# Designing a Minibinder against an ANTAR Domain-Containing Protein from Micrococcales

An aspartate stands out on the surface studied here, a charged acid beside a largely nonpolar, helical face. The surface belongs to an ANTAR domain-containing protein from Micrococcales, and the binder is a minibinder of 71 residues. Structures and binding effects alike are computed, not measured, and may be wrong.

Target sequence: MSDRRPATAAVDASLSTQLALVSAAARQVVGAQDLEQALAVAASAIGTALSGEAVLRVTAAEHDLIADSSGVVPPSALPPWVRAALTTTQPNGVVGAAGRKESQAVGGPEAARSCRHDPDERGLLLDSSSGLSACRAWVATGRTIGPGVAQRLVAELLLHCLAQSVDRIVTVERVRHNEANLERAVDSNRLVGQAMGILIERHRIMSEEAFEVLRRTSQDHNVKLREVARRVIETGAEPDEVV

Starting binder sequence: DEKIFYKALRYFIDKAAAKRGELSKDDRKELADFLRQIIKFLSKSDDKDQFKDVIEMIKKVLKMLDEDEDD

A model of the two together, with the target as the first chain:
Amino acid sequence: MSDRRPATAAVDASLSTQLALVSAAARQVVGAQDLEQALAVAASAIGTALSGEAVLRVTAAEHDLIADSSGVVPPSALPPWVRAALTTTQPNGVVGAAGRKESQAVGGPEAARSCRHDPDERGLLLDSSSGLSACRAWVATGRTIGPGVAQRLVAELLLHCLAQSVDRIVTVERVRHNEANLERAVDSNRLVGQAMGILIERHRIMSEEAFEVLRRTSQDHNVKLREVARRVIETGAEPDEVV
Amino acid sequence: DEKIFYKALRYFIDKAAAKRGELSKDDRKELADFLRQIIKFLSKSDDKDQFKDVIEMIKKVLKMLDEDEDD
């Protein structure tokens, strides 16, 4: 007769190992450099935590992506009930593991809730958001009893790490885009000032009048102001001669 | 980036505390066991000084969970 380990000792060892793996996965999600990498790592980790297959949806700014552990997937590749769960905006409760609607017993408005549209397939639906990001996860848990509160909290933590990582990635993208726009504006002002200087010297006019010549030429010929200025600088010709 | 993970952990410990009254007795016990394991994990980490605040938050939540068991 073989003796079993005490249940308490086995549970302690399992949770300690799980926490180390969760910590490593969270750091990979936080350190991700692009959305697809972040989504794939998070899907793998959440699926592992819930002993199921995870599909994630992320919306942030212009992005709206669905992914599993292998990467971004098209919505048409999903079963209809998974696609509906991930894409619906309605807060309607979904059937829990016991075949009943579940109130949100753990967490706030973005807490986990059970979702079942196929009588034979059970899933857990999780939501999280941070700044610009909104993240949703569907985890197919099969016909087994639903995950315990500890596994659900781990999955929620990982999804929130994803939400924070997505927010960071998208925010960095926005800052870089705004920097490029500002650089173009500074360059345009420099070009306009140089063209104004040519006109001021040549025609002995005030700066306001020189600017109005460039602006009127730009408007009358539907040519960008910086382009009129650039052509004046490069050719030395009058604004109305370069349009 | 490491700070983002630990901010998320603090956030969810606060949410667990706020929602503990909605948990069943069995779920509250499971939560308490999980929180104790988090303390063990963080206390053995090379970065344990960084987690001092989180460990104290967890201890407060554990105290609240024990109070909820009073009748």

The aspartate is target Asp12. In the starting design, binder Gln37 hydrogen-bonds to it and binder Lys40 forms a salt bridge with it, both from helix 2. On the same helix, Phe34 packs on target Leu19, Ala150 and Val154, while Glu30 hydrogen-bonds to the backbone of target Ala150. Helix 1 contributes Phe12, which packs on target Leu157. Each variant below is compared with the template, the best design so far.

## 1. Ala8 to Val, Glu22 to Arg, Phe34 to Met

In silico, combining Ala8 to Val, Glu22 to Arg and Phe34 to Met should lower affinity for the target by a wide margin. In the template, Phe34 packs on target Leu19, Ala150 and Val154. On helix 1, Ala8 lies lightly against Leu157 and His160, and Glu22 rests on Ala105. The variant yields no pose worth trusting, so its new contacts are unknown. Loss of the aromatic ring at position 34 may contribute, but the mutations are not separated. The template is unchanged.

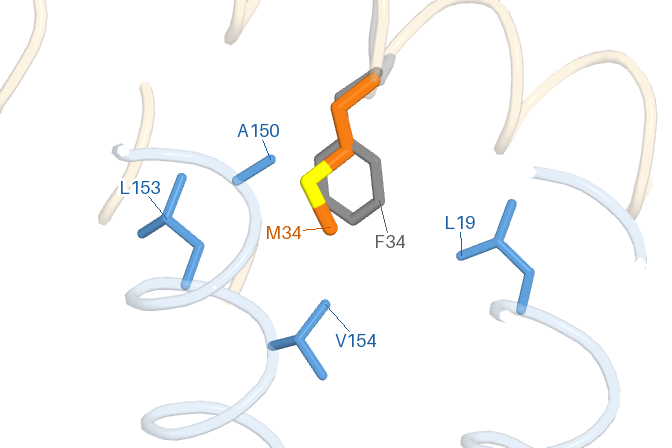
Close-up of Phe34 to Met, with the old side chain in gray, the new one in orange and target residues Leu19, Ala150, Leu153 and Val154 in blue. These views use one predicted model apiece and draw its polar contacts as dashes; the text follows the consensus of the predictions, so the two can differ.

## 2. Glu2 to Asp, Glu30 to Met

The interface with the target after Glu2 to Asp and Glu30 to Met is plausibly less stable. Glu30, on helix 2, packs on target Gly148, Val149 and Ala150 and hydrogen-bonds to the backbone of Ala150. Glu2, near the binder's start, makes only slight contact with Arg27. No reliable pose emerges for the variant. Methionine has no polar group to replace the glutamate's hydrogen bond, which may explain the loss. The template stays as it was.

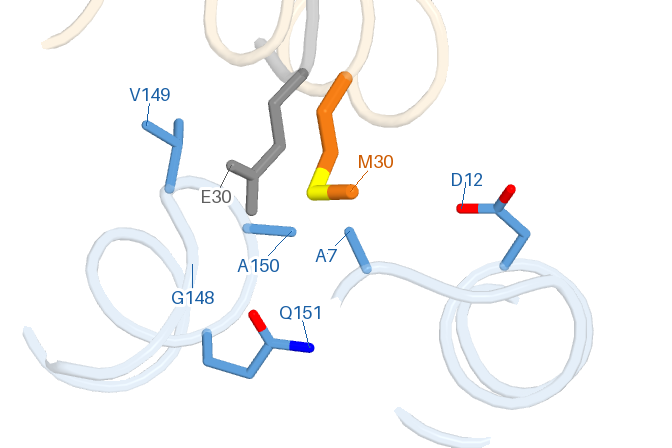
Close-up of Glu30 to Met, with target residues including Gly148, Val149, Ala150 and Gln151.

## 3. Glu2 to Asp, Ala8 to Phe, Phe12 to Met

Bottom line on Glu2 to Asp, Ala8 to Phe and Phe12 to Met: better predicted binding. Phe8 packs on target Val30, Leu157, His160, Cys161 and Gln164, where Ala8 has only light contacts. Met12 packs on Leu153 instead of Leu157, and Asp2 forms a salt bridge with Arg27. The binder shifts, costing Ile4 its packing on Gln164, Glu30 its packing on Ala150 and Phe41 its packing on Ser23. The larger nonpolar surface of Phe8 may help outweigh this. All three mutations enter the template.

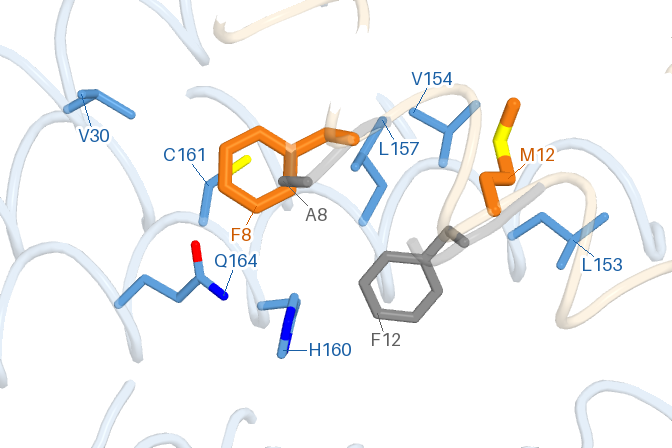
Close-up of Ala8 to Phe and Phe12 to Met, with target residues including Val30, Leu153, Leu157 and His160.

## 4. Phe8 to Asn, Tyr11 to Leu, Gln37 to Trp

The way I see it, Phe8 to Asn with Tyr11 to Leu and Gln37 to Trp is a predicted loss for binding. Asn8 gains a hydrogen bond to target Gln164 and still packs on Leu157 and Cys161, but leaves Val30 and His160. Leu11 merely grazes His160, on which Tyr11 packs. Trp37 remains against Asp12 and Leu15 without the hydrogen bond to Asp12. The pose also shifts. Asparagine is probably too small and polar to replace Phe8, though the three effects are mixed. The template is kept.

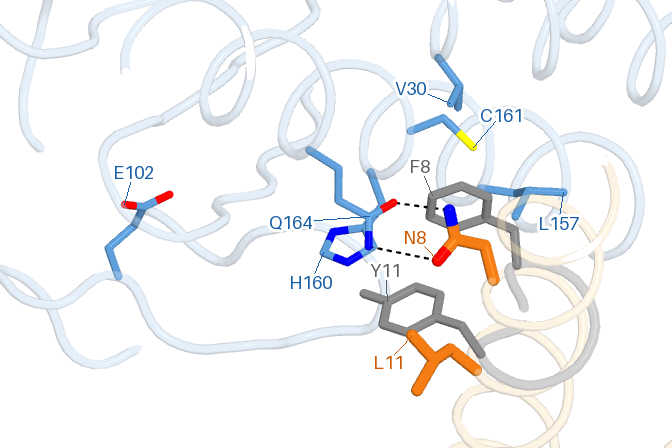
Close-up of Phe8 to Asn and Tyr11 to Leu, with target residues including Val30, Leu157, His160 and Gln164.

## 5. Leu23 to Met, Asp27 to Ile, Phe34 to Tyr

In silico, Leu23 to Met, Asp27 to Ile and Phe34 to Tyr together should greatly lower affinity for the target. In the template, Leu23, in the loop between the helices, packs on target Val149. Asp27, on helix 2, forms a salt bridge with Arg152, and Phe34 packs on Leu15, Leu19, Ala150 and Val154. The variant's placement cannot be modelled with confidence. Uncharged isoleucine cannot pair with Arg152, a possible part of the loss. None of these mutations is carried forward.

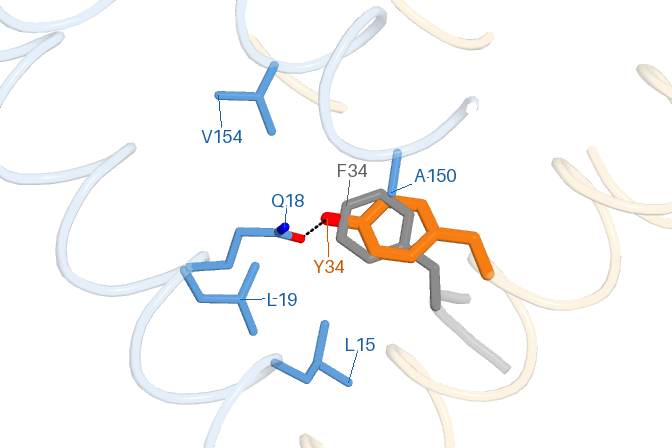
Close-up of Phe34 to Tyr, with target residues Leu15, Gln18, Leu19, Ala150 and Val154.

## 6. Phe5 to Gly, Leu31 to Ile

The interface with the target after Phe5 to Gly and Leu31 to Ile is plausibly far less stable. Phe5, on helix 1, packs on target Ser23, while Leu31, on helix 2, lightly touches Val149 and Leu153. The variant again lacks a dependable pose. Glycine has no side chain with which to replace the phenylalanine's packing, a likely contributor; the share due to Leu31 to Ile is unresolved. The template remains in place.

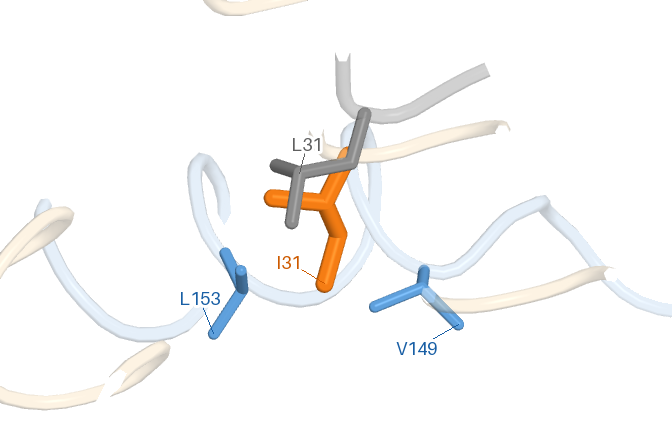
Close-up of Leu31 to Ile, with target residues Val149 and Leu153.

## 7. Lys19 to Tyr, Glu22 to Lys, Glu30 to Gln, Lys40 to His

Bottom line on Lys19 to Tyr, Glu22 to Lys, Glu30 to Gln and Lys40 to His: poorer predicted binding. Yet Tyr19, on helix 1, gains packing on target Val149 and a hydrogen bond to Glu156. Gln30 keeps its packing on Gly148 and Val149 and its hydrogen bond to the backbone of Val149, and adds one to Gln151. Phe34 gains packing on Leu153. Position 22 has no lasting contact either way, and His40 loses only a faint touch on Asp12. These contacts do not explain the loss. The template does not change.

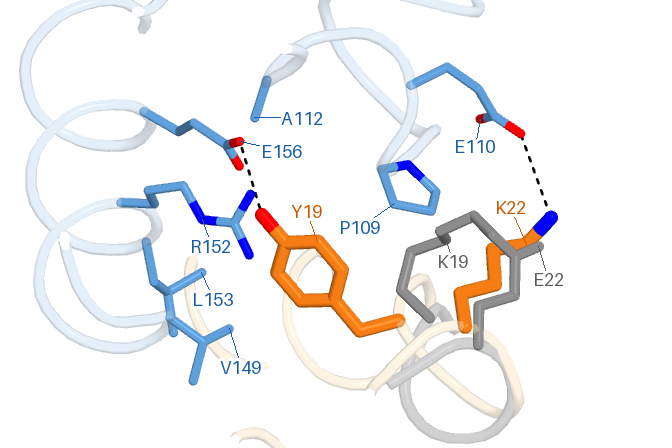
Close-up of Lys19 to Tyr and Glu22 to Lys, with target residues including Val149, Arg152 and Glu156.

## 8. Phe8 to Leu, Glu30 to Pro, Gln37 to Arg

The way I see it, Phe8 to Leu with Glu30 to Pro and Gln37 to Arg is a large predicted loss for binding. In the template, Phe8 packs on target Val30, Leu157, His160, Cys161 and Gln164. Glu30 hydrogen-bonds to the backbone of Val149, and Gln37 hydrogen-bonds to Asp12. No credible pose shows what replaces them. Proline's nonpolar side chain cannot restore the bond made by Glu30, one plausible cause among three mutations. All three are set aside.

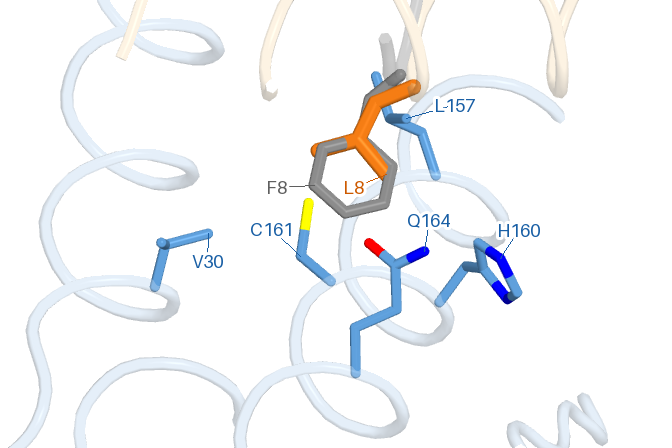
Close-up of Phe8 to Leu, with target residues Val30, Leu157, His160, Cys161 and Gln164.

## 9. Lys15 to Arg, Gln37 to Ala

In silico, Lys15 to Arg and Gln37 to Ala together should raise affinity for the target. Arg15, on helix 1, exchanges the lysine's packing on target Val106 for a salt bridge with Glu156. Ala37 gives up the hydrogen bond to Asp12 but still packs on Leu15. Glu30 loses its hydrogen bond to the backbone of Val149. The new pairing of opposite charges at Glu156 may outweigh these losses. Both mutations join the template.

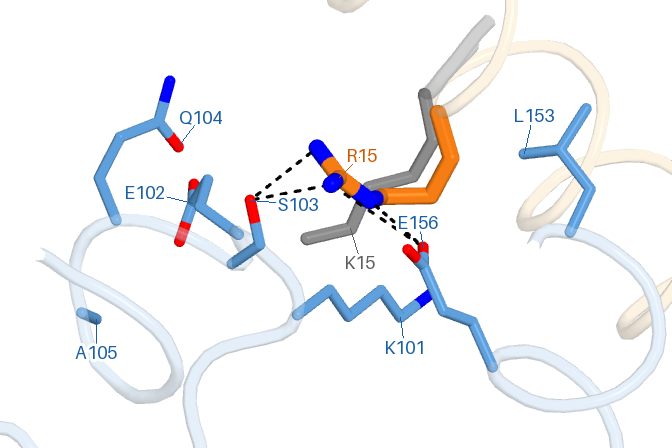
Close-up of Lys15 to Arg, with target residues including Glu102, Ala105, Leu153 and Glu156.

## 10. Ala16 to Val, Glu22 to Ser, Asp27 to Glu

The interface with the target after Ala16 to Val, Glu22 to Ser and Asp27 to Glu is plausibly more stable. Glu27 packs on target Val149 and forms a salt bridge with Arg152, whereas Asp27 now only skims Val149. Val16 touches Leu153 as lightly as Ala16 did, and position 22 still has no steady contact. Elsewhere, Ile4 gains packing on Arg27, and Glu30 regains its hydrogen bond to the backbone of Val149. Phe8 gains Val22 but loses Val30 and His160, while Lys19 loses Leu153. The longer acidic side chain at position 27 may favor the salt bridge. All three mutations are carried forward.

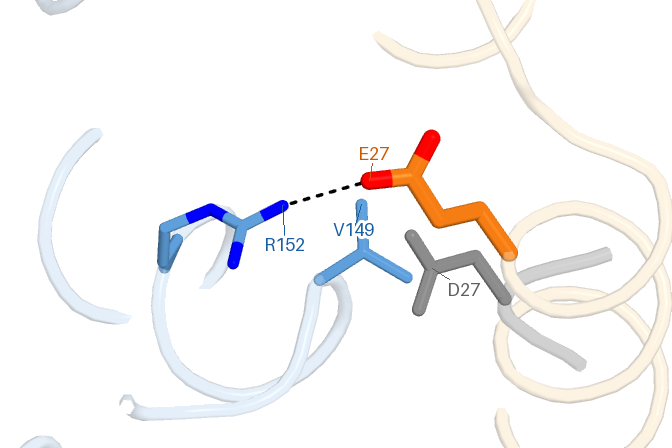
Close-up of Asp27 to Glu, with target residues Val149 and Arg152.

## 11. Asp1 to Trp, Glu30 to Leu

Bottom line on Asp1 to Trp and Glu30 to Leu: much poorer predicted binding. Glu30 packs on target Gly148, Val149 and Ala150 and hydrogen-bonds to the backbone of both Val149 and Ala150. Asp1 has only a glancing contact with Arg27. The variant has no pose firm enough to interpret. Leucine cannot make the glutamate's side-chain hydrogen bonds, a probable factor, although Asp1 to Trp is not tested apart. The template is retained.

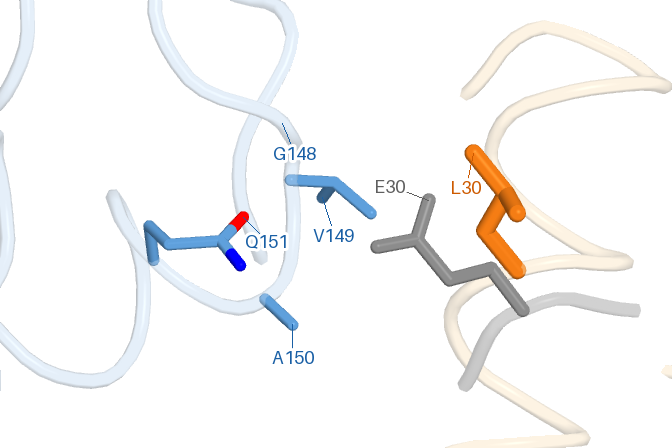
Close-up of Glu30 to Leu, with target residues Gly148, Val149, Ala150 and Gln151.

## 12. Ile4 to Pro, Tyr11 to Gln, Lys19 to Arg, Leu23 to Phe

The way I see it, Ile4 to Pro with Tyr11 to Gln, Lys19 to Arg and Leu23 to Phe is a predicted gain for binding. Pro4, on helix 1, keeps its packing on target Arg27 and Val30 and adds Ala26. Arg19 keeps the salt bridge with Glu156 and adds packing on Ala111. Phe23 packs on Val149, which Leu23 hardly meets. Gln11 has only light contacts where Tyr11 packs on Leu157 and His160. Asp2 gains a hydrogen bond to Ser23, Arg15 gains Leu153, and Phe8 gains Val154 while losing Ala26 and Cys161. The larger nonpolar ring at position 23 may contribute. All four mutations enter the template.

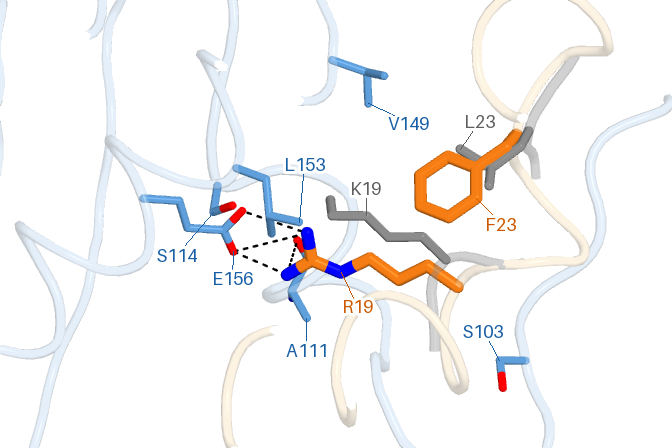
Close-up of Lys19 to Arg and Leu23 to Phe, with the old binder laid onto the new pose and target residues including Ala111, Val149 and Glu156.

## 13. Phe8 to Val, Arg19 to His, Phe34 to Lys

In silico, Phe8 to Val, Arg19 to His and Phe34 to Lys together should lower affinity for the target severely. In the template, Phe8 packs on target Val22, Val154, Leu157 and Leu158. Arg19 packs on Ala111 and pairs with Glu156, and Phe34 packs on Leu19, Ala150 and Val154. The variant cannot be placed with any certainty. Lysine puts a charge where Phe34 meets nonpolar residues, a likely handicap. The template is untouched.

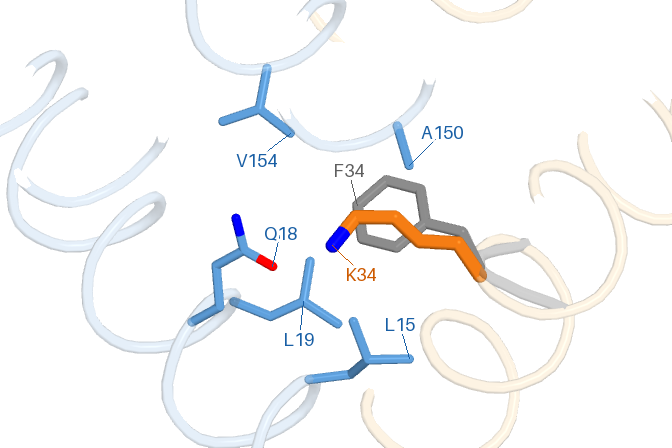
Close-up of Phe34 to Lys, with the variant laid onto the earlier design's pose and target residues including Leu15, Leu19, Ala150 and Val154.

## 14. Pro4 to Lys, Ile38 to Val, Phe41 to Asn

The interface with the target after Pro4 to Lys, Ile38 to Val and Phe41 to Asn is plausibly less stable. Lys4 packs only on target Val30, losing Ala26 and Arg27. On helix 2, Val38 still packs on Leu19, and Asn41 keeps Leu19 but loses Ser16 and Ala20. Phe8 regains Ala26 and Cys161 but loses Val154; Asp2 loses its hydrogen bond to Ser23, and Glu30 its packing on Ala150. Asparagine's smaller, polar side chain may account for some of the loss. The template stands.

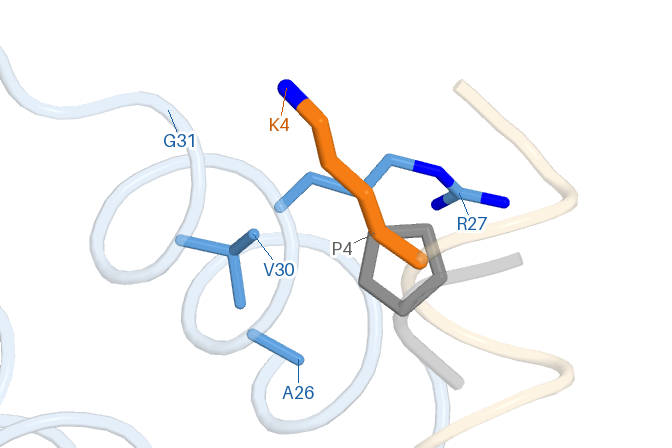
Close-up of Pro4 to Lys, with target residues Ala26, Arg27, Val30 and Gly31.

## 15. Met12 to Ile, Arg15 to Lys, Phe34 to Tyr, Phe41 to Leu

Bottom line on Met12 to Ile, Arg15 to Lys, Phe34 to Tyr and Phe41 to Leu: far poorer predicted binding. Ile12 only brushes target Leu157 and loses the packing Met12 has on Leu153. Lys15 still packs on Leu153, Glu156 and Leu157, but without the salt bridge to Glu156. Tyr34 gains Leu15 but loses Leu19 and Val154, and Leu41 keeps only Ser16. Asp2 loses its contacts with Ser23 and Arg27, and Pro4 loses Ala26. New packing of Phe5 and Leu9 on Leu19, and a hydrogen bond from the backbone of Phe5 to Ser23, evidently do not compensate. Reduced nonpolar packing is a plausible cause. No mutation is retained.

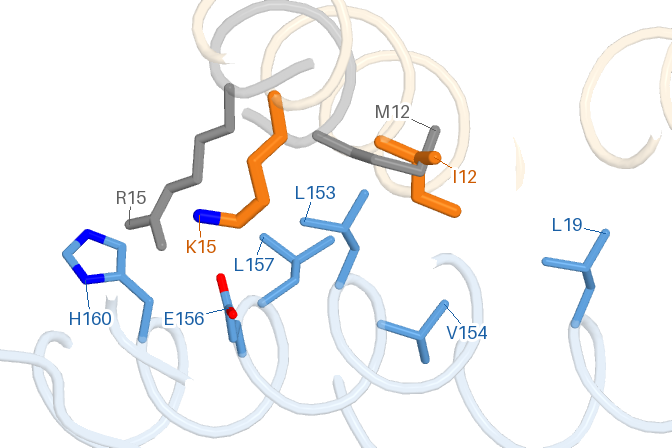
Close-up of Arg15 to Lys and Met12 to Ile, with target residues including Leu153, Val154, Glu156 and Leu157.

## 16. Pro4 to Asp, Arg19 to Tyr

The way I see it, Pro4 to Asp with Arg19 to Tyr is a large predicted loss for binding. Asp4 still packs on target Arg27 and Val30 but loses Ala26. Tyr19 gives up the salt bridge with Glu156 and the packing on Ala111 for weak contacts with Val106, Glu110, Ala112 and Arg113. Asp2 loses its hydrogen bond to Ser23, although Phe8 gains Ala26 and Cys161. Uncharged tyrosine cannot form the salt bridge, which may matter most here. The template is unchanged.

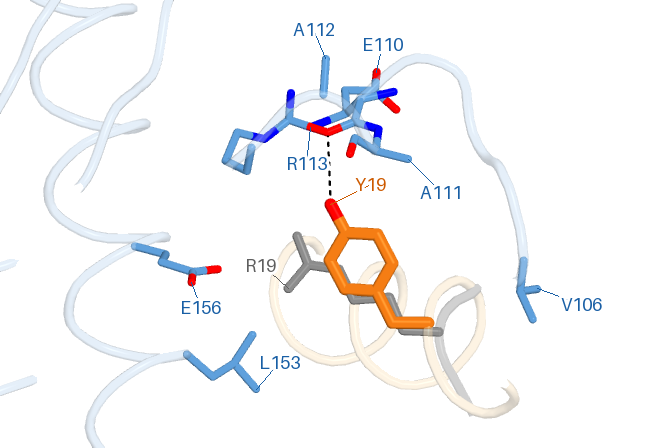
Close-up of Arg19 to Tyr, with target residues including Val106, Ala111, Leu153 and Glu156.

## The Best Design and What This Target Wants

The best design overall is the template set by Ile4 to Pro, Tyr11 to Gln, Lys19 to Arg and Leu23 to Phe, together with the mutations carried forward before them. Its predicted binding is far better than that of the starting design.

Final binder sequence: DDKPFYKFLRQMIDRVAARRGSFSKDERKELADFLRAIIKFLSKSDDKDQFKDVIEMIKKVLKMLDEDEDD

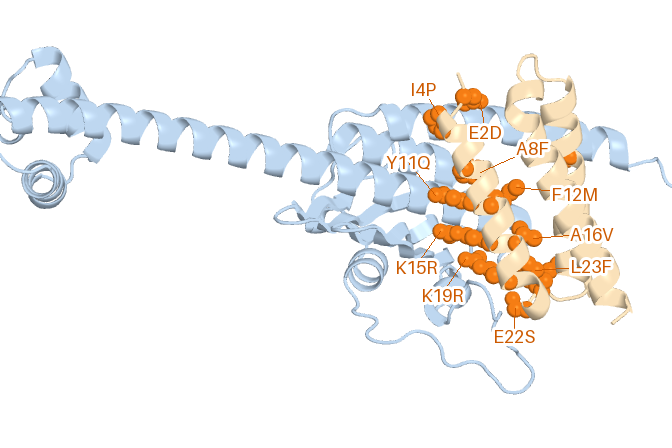
The whole final complex, with the target in pale blue, the binder in pale orange and the side chains that differ from the start as orange spheres.

The predictions favor a binder that fills the target's nonpolar face and pairs with the charges around it. Phe34 is central, beside target Leu19, Ala150 and Val154; variants with methionine, tyrosine or lysine there all fare far worse. Phe8 also looks valuable, since valine, leucine and asparagine accompany losses. Met12 and Phe41 add packing that isoleucine and leucine, respectively, do not reproduce, and Phe23 suits Val149.

At position 30 the predictions favor glutamate, which hydrogen-bonds to the target's backbone at Val149 and Ala150. Methionine, leucine and proline are best avoided; glutamine also appears in a weaker variant, though its contacts look sound. Arginine at positions 15 and 19 suits Glu156, and glutamate at position 27 suits Arg152. Position 4 favors proline over lysine or aspartate. At position 37, a small alanine is accepted despite losing the contact with Asp12, whereas tryptophan and arginine accompany losses. One blemish remains: binder Lys7 lies near target Arg168, a pairing of like charges.

Every variant combines mutations, so these preferences are patterns rather than isolated effects.